# Designing a minibinder for a DUF4176 protein

A lone histidine sits among phenylalanines, a tyrosine and valines on a helical stretch of the DUF4176 domain-containing protein from Pseudoscardovia radai. With nearby strands and a loop, that stretch forms the site addressed here by a 66-residue helical minibinder.

Target: MSSDEQIILPLGSIVHVKGGTEEQRLMIVARGSLTEVDGTTGYFDYAAVSCPEGLVDASQMLFFNREDVKDVVFVGFRDAREQFFAEHYDQVVSATPYPKLHVTREDSHE

Starting binder: QSGYDAAFFRLYAPKKDREYLAKLAEAYRKGEKEYAEKEVRKFFIEKFGDENGEILFQFYKMAFMQ

Every structure here, and every verdict on whether binding rises, falls or holds steady, comes from computation rather than measurement. Substitutions are always in the binder. Each mutant is built on and compared with the working design, meaning the best one so far.

1. What does F8→L do? In the binder's first helix, F8 rests against target G32, F85, Y89, V92 and V93. Predicted binding is much weaker, and the substitution is dropped. The model cannot place this mutant reliably, but a plausible reading is that leucine, though hydrophobic, lacks the broad ring needed to cover this patch.

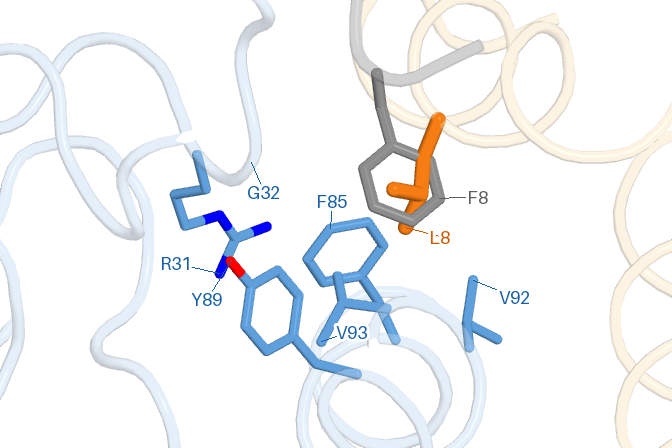
F8→L beside target G32, F85, Y89, V92 and V93, with the old side chain gray, the new one orange and the target's residues blue. Only one of the repeated predictions is pictured each time, with dashes for its possible hydrogen bonds; the description keeps to bonds found in a majority of the models.

2. How does the binder respond to Y4→F with L56→F? Y4, in the opening loop, grazes target L11, while L56 in the fourth helix leans on target V92. The pair is computed to be unfavorable and is set aside. No dependable pose emerges. A ring at 56 may crowd the valine, though the lost hydroxyl at 4 could also matter.

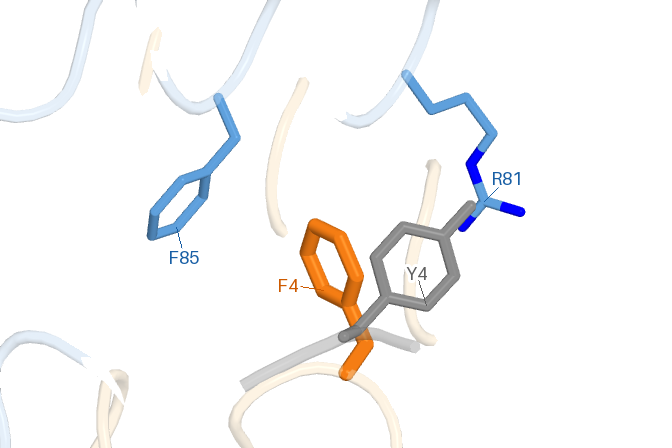
Y4→F, shown with target R81 and F85.

3. Does S2→N make a difference? S2 lies in the opening loop and has no lasting contact with the target. Predicted binding is about the same, so the working design keeps serine. The asparagine reaches target L11, but a polar amide probably gains little from touching a leucine.

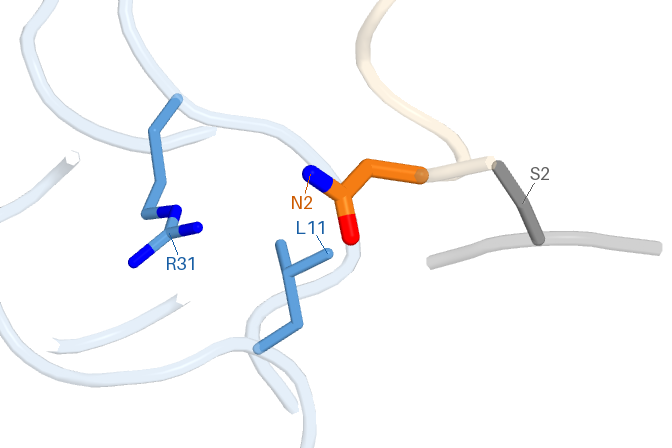
S2→N near target L11 and R31, with the old binder laid onto the new pose.

4. What comes of combining Y4→I, L11→A and E51→W? Y4 only brushes target L11. The binder's own L11, in the first helix, nestles against target G32, L34 and Y43 and forms a backbone hydrogen bond with T96. E51, in the fourth helix, hydrogen-bonds to target Q91. By the model, this mutant is far less likely to bind, and it is discarded. Its pose is uncertain. Alanine would remove most of a well-packed side chain and tryptophan would replace a polar partner with bulk, but their effects cannot be separated.

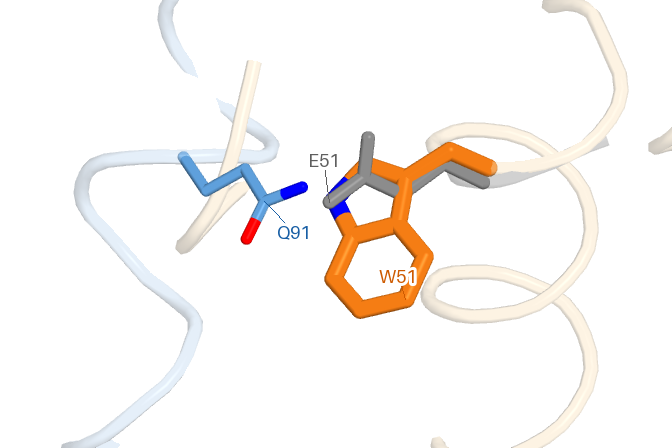
E51→W near target Q91, with the mutant laid onto the earlier design's pose.

5. What happens when S2→N is paired with F59→M? S2 makes no regular contact, whereas F59 in the fourth helix lies against target F84, F85, H88 and V92. Predicted binding is stronger, and this becomes the working design. M59 keeps the same partners, binder I55 now also reaches target F84, and N2 has no steady partner. Since S2→N alone changed little, methionine is the likelier cause. Its flexible chain may fit among the target's rings more easily than another rigid ring.

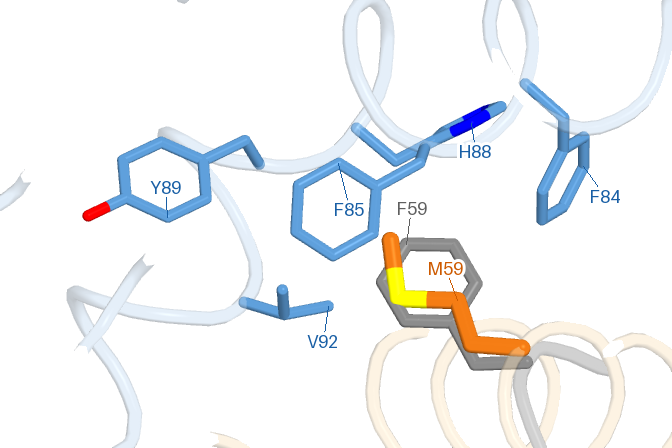
F59→M among target F84, F85, H88, Y89 and V92.

6. Does I45→V matter? I45 belongs to the third helix and makes no sustained contact with the target. The substitution is predicted to boost binding and is carried forward. Valine makes no such contact either, so the interface does not explain the gain. An effect on the binder's own packing is possible.

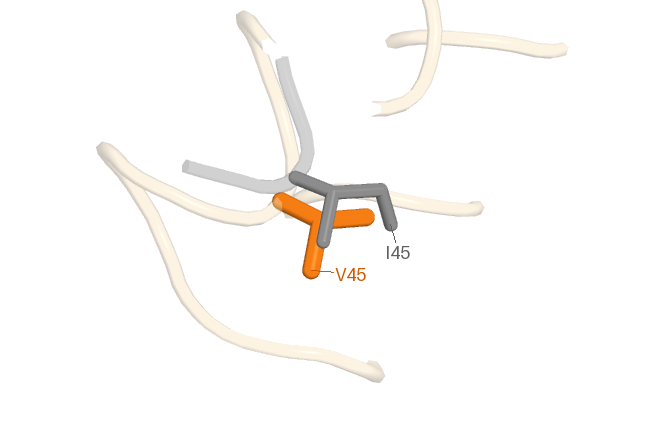
I45→V, with no target residue close enough to be drawn.

7. How do R10→H, L11→F and L56→F fare together? R10 in the first helix lies along target L34, L11 meets target G32, L34, Y43 and T96, and L56 touches target V92. The combination is computed to be highly unfavorable and is not kept. The model finds no convincing arrangement for the complex. Three rigid rings may be hard to fit where nonaromatic chains sat, though none can be blamed individually.

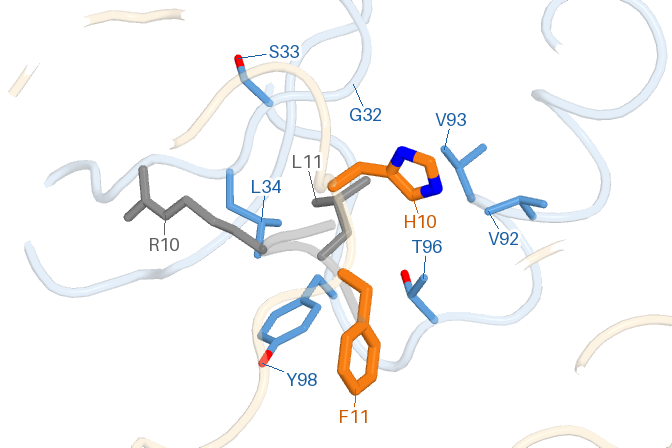
L11→F and R10→H near target G32, L34, T96 and Y98.

8. What about L11→K with I55→V? L11 sits against target G32, L34 and Y43, and I55 in the fourth helix spans target F84, H88, Q91 and V92. Predicted binding falls sharply, leaving the working design as it is. K11 hydrogen-bonds to the backbone of target G32 and adds packing with T96 and Y98, while V55 no longer reaches Q91. Binder Y12 also loses its packing with T96, and E51 its bond to Q91. The lysine's new contacts may not repay the cost of putting a charge in hydrophobic surroundings, and the shorter valine may add to the loss.

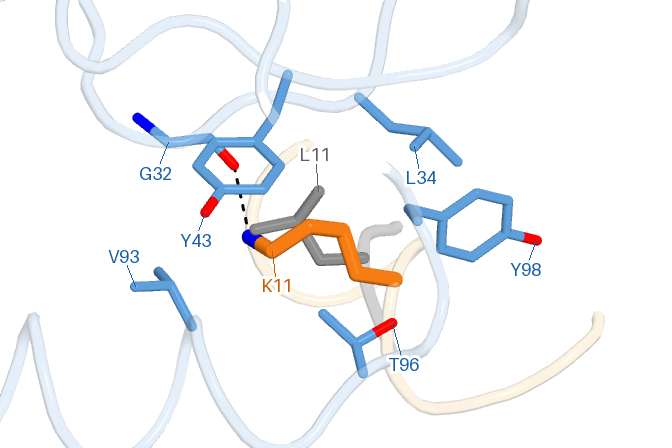
L11→K beside target G32, L34, Y43, T96 and Y98.

9. Is the binder sensitive to K33→V? K33, in the third helix, has no consistent partner on the target. Predicted binding is essentially unchanged, and lysine stays. Valine finds no partner either, which suggests that this position has little say in recognition.

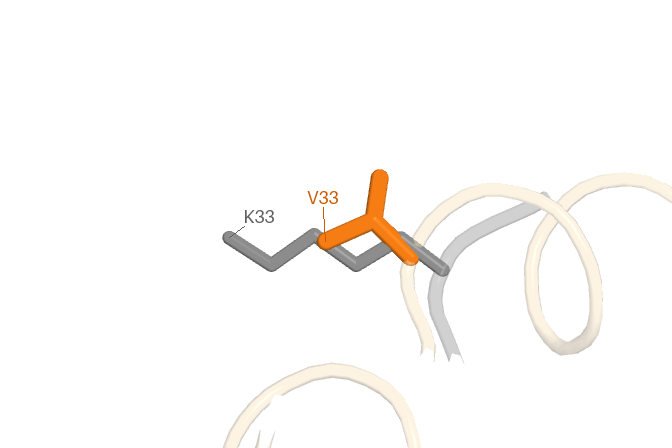
K33→V, with no target residue near enough to appear.

10. Where do A7→V, N52→L and M62→Y lead? A7 in the first helix skims target G32. In the fourth helix, N52 hydrogen-bonds to target Q91 and touches A95, while M62 lies against target R81 and F84, with a backbone hydrogen bond to R81. The trio is predicted to diminish binding greatly and is dropped. There is no trustworthy pose to inspect. Leucine cannot make the asparagine's side-chain hydrogen bond, but added bulk at 7 or 62 could also be responsible.

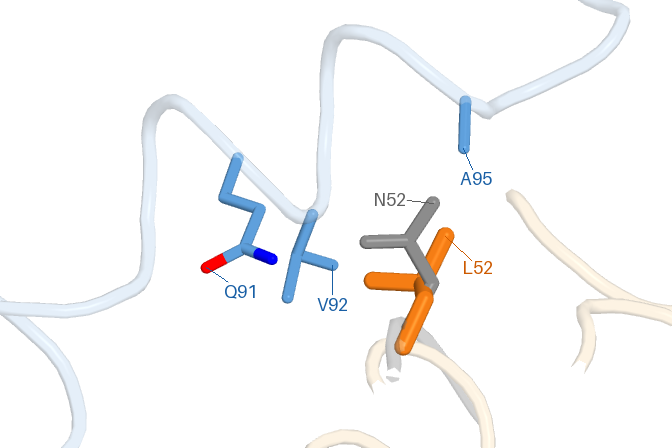
N52→L near target Q91, V92 and A95.

11. What is the effect of N52→S, I55→T and Q66→D? N52 engages target Q91 and A95, I55 covers target F84, H88, Q91 and V92, and the terminal Q66 just reaches target R81. This mutant is less likely to bind, by the model, and is passed over. T55 keeps its neighbors and gains a hydrogen bond to Q91, but E51 and S52 no longer bond to that residue. D66 forms no lasting pair with R81, despite the opposite charge. The new bond may be poor compensation for those lost and for a less hydrophobic residue at 55.

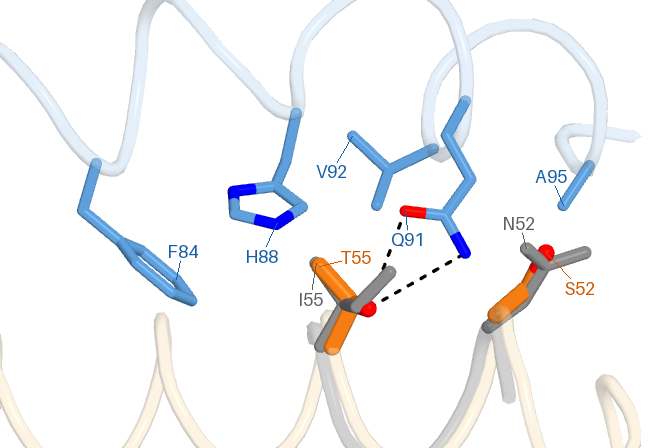
I55→T and N52→S beside target F84, H88, Q91, V92 and A95.

12. What follows from Q1→S, Y12→F and F48→Y? Q1 has no stable target contact. Y12, in the first helix, hydrogen-bonds to the backbone of target V92 and V93 and rests on V92 and T96. F48, in the third helix, lightly touches target A95. The set is computed to be favorable, and all three enter the working design. F12 gives up the hydrogen bonds but adds packing against V93, while contacts at 1 and 48 stay as they were. Closer hydrophobic contact at 12 is a reasonable explanation, though this mutant does not isolate it.

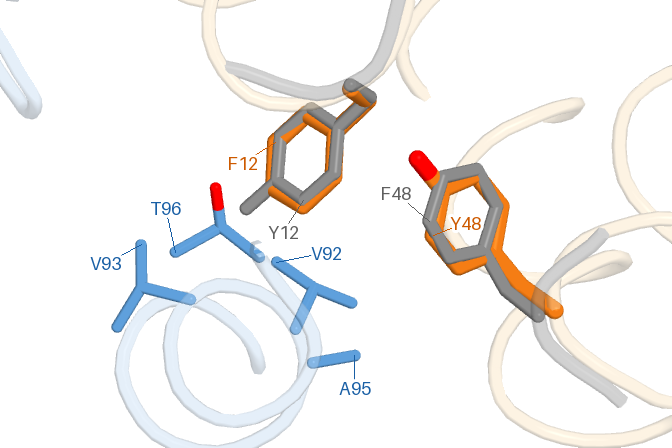
Y12→F and F48→Y near target V92, V93, A95 and T96.

13. What does a hydroxyl do in F8→Y? In the working design, F8 contacts target F85, Y89 and V93. Predicted binding is far weaker, so phenylalanine remains. Y8 still meets F85 and Y89 but loses V93 and gains no hydrogen bond to the target. Together with the leucine result, this suggests a snug site that suits a ring without a polar tip.

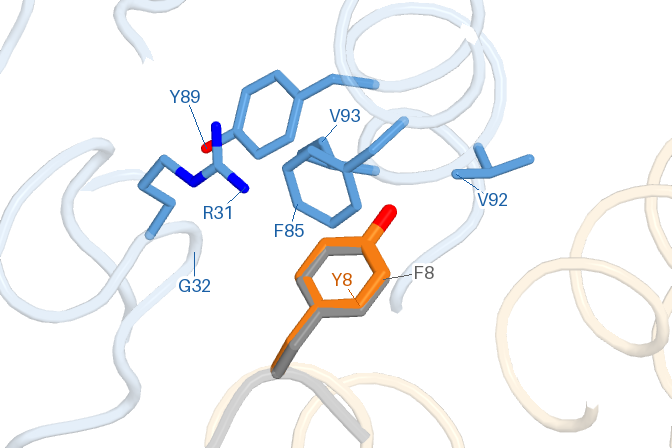
F8→Y among target G32, F85, Y89, V92 and V93.

14. Does side-chain length count in E51→D? E51 forms a hydrogen bond with target Q91. The change is computed to be roughly neutral, and glutamate is retained. Aspartate makes the same bond, so either length of acidic side chain appears to serve.

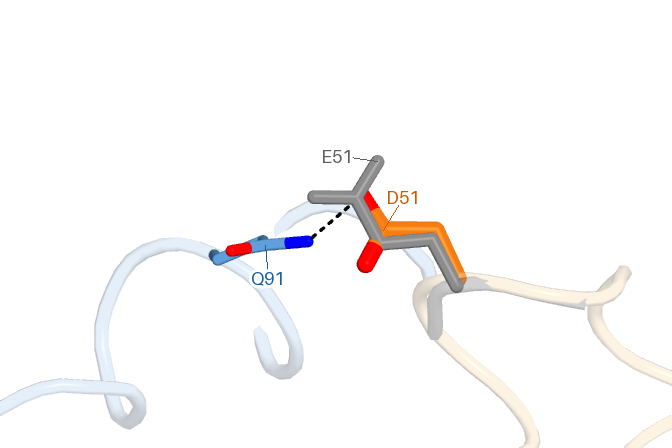
E51→D beside target Q91.

15. How does F12→Y play out alongside E51→Q? F12 sits against target V92, V93 and T96, and E51 bonds to target Q91. The model rates this mutant much less likely to bind, and it goes no further. Y12 regains its hydrogen bonds to the target backbone but loses the packing with V93, and Q51 only grazes Q91. The result fits a preference for phenylalanine at 12, an acid at 51, or both.

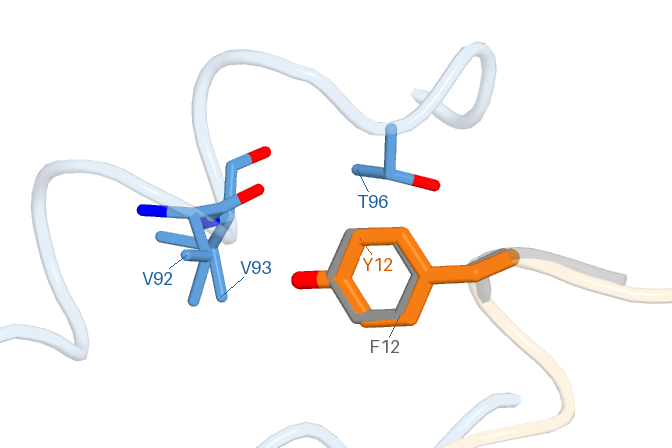
F12→Y beside target V92, V93 and T96.

16. What does Y48→R bring? Y48 sits at the edge of the interface, in slight contact with target A95. The substitution is predicted to diminish binding and is left out. Arginine makes fuller contact with A95, yet binder F12 loses its hold on target V93. The ring at 48 may help position F12, which would matter more than its own contact with the target.

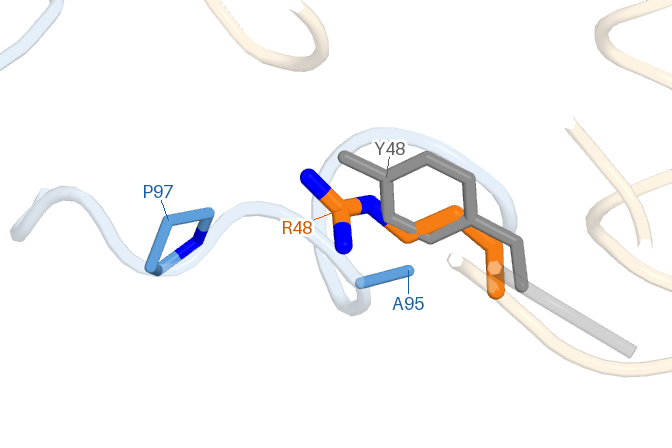
Y48→R near target A95 and P97.

17. And what of L11→V with Y48→F? L11 reaches target G32, L34 and Y43 and bonds through the backbone to T96, while Y48 brushes target A95. Predicted binding is much weaker, and neither substitution is adopted. V11 touches L34 and T96 and keeps the backbone bond, but loses G32 and Y43. F48 brushes A95 as before. Valine's shorter reach is the more visible explanation, although the missing hydroxyl at 48 may contribute.

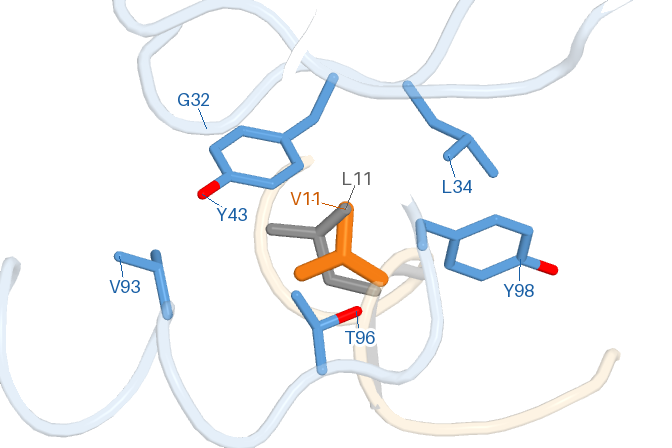
L11→V beside target G32, L34, Y43 and T96.

18. What results from F12→T with M62→Y? F12 covers target V92, V93 and T96, and M62 meets target R81 and F84. The pair is computed to be unfavorable, so the working design stands. Y62 preserves the methionine's contacts, but T12 has no steady contact with the target. Binder L11 trades its backbone bond to T96 for packing against T96 and Y98, and Y48 leans more on A95. Losing the ring at 12 probably loosens this corner, though a cost from Y62 cannot be excluded.

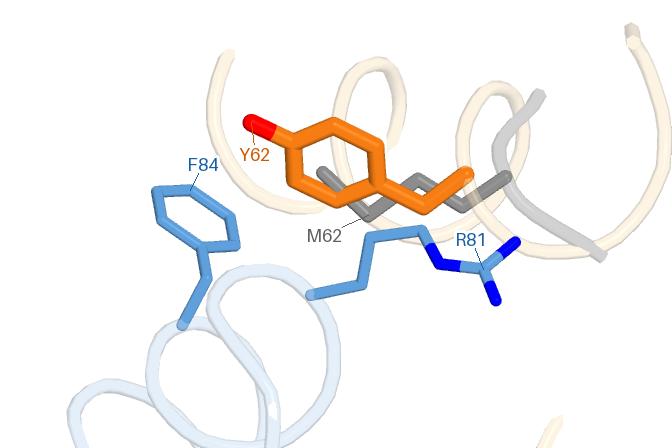
M62→Y beside target R81 and F84.

The best design overall is mutant 12, which carries Q1→S, S2→N, Y12→F, I45→V, F48→Y and F59→M. Its predicted binding is far stronger than that of the starting binder, and its interface is modelled with confidence.

Final binder: SNGYDAAFFRLFAPKKDREYLAKLAEAYRKGEKEYAEKEVRKFFVEKYGDENGEILFQMYKMAFMQ

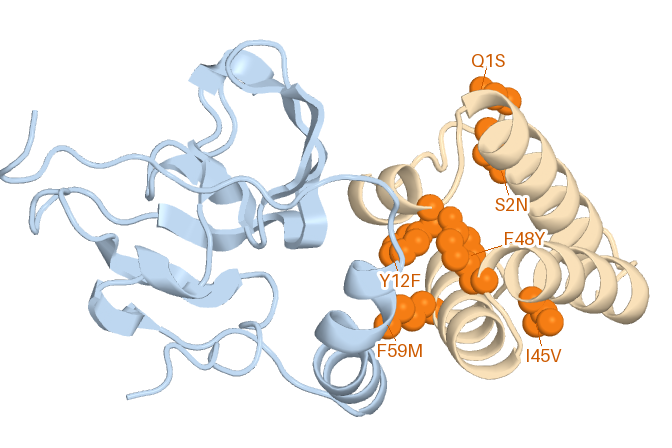
The final complex, with the target pale blue, the binder pale orange and the side chains that differ from the start as orange spheres.

The predictions favor a mostly hydrophobic interface carried by the binder's first and fourth helices. In the first, position 8 is best served by phenylalanine against target F85, Y89 and V93. Leucine at 11 reaches target G32, L34 and Y43, with R10 alongside on L34. Phenylalanine at 12 covers target V92, V93 and T96. The evidence is most direct at 8, since 11 and 12 only ever changed alongside other positions.

In the fourth helix, the predictions favor flexible methionine at 59 among target F84, F85, H88 and V92. It is flanked by the nonaromatic hydrophobes I55, L56 and M62, with Q58 also resting on target F84. Target Q91 supplies the polar partner for an acid at 51 and asparagine at 52. In the third helix, valine at 45 is preferred to isoleucine for reasons the contacts do not reveal.

The predictions argue against leucine or tyrosine at 8 and arginine at 48. More tentatively, they discourage shrinking, enlarging or charging position 11, placing a ring at 56, and giving up the hydrogen bonds from 51 and 52 to target Q91. Adding a hydrogen bond is no guarantee of stronger predicted binding here, particularly when existing packing or polar contacts are lost along the way.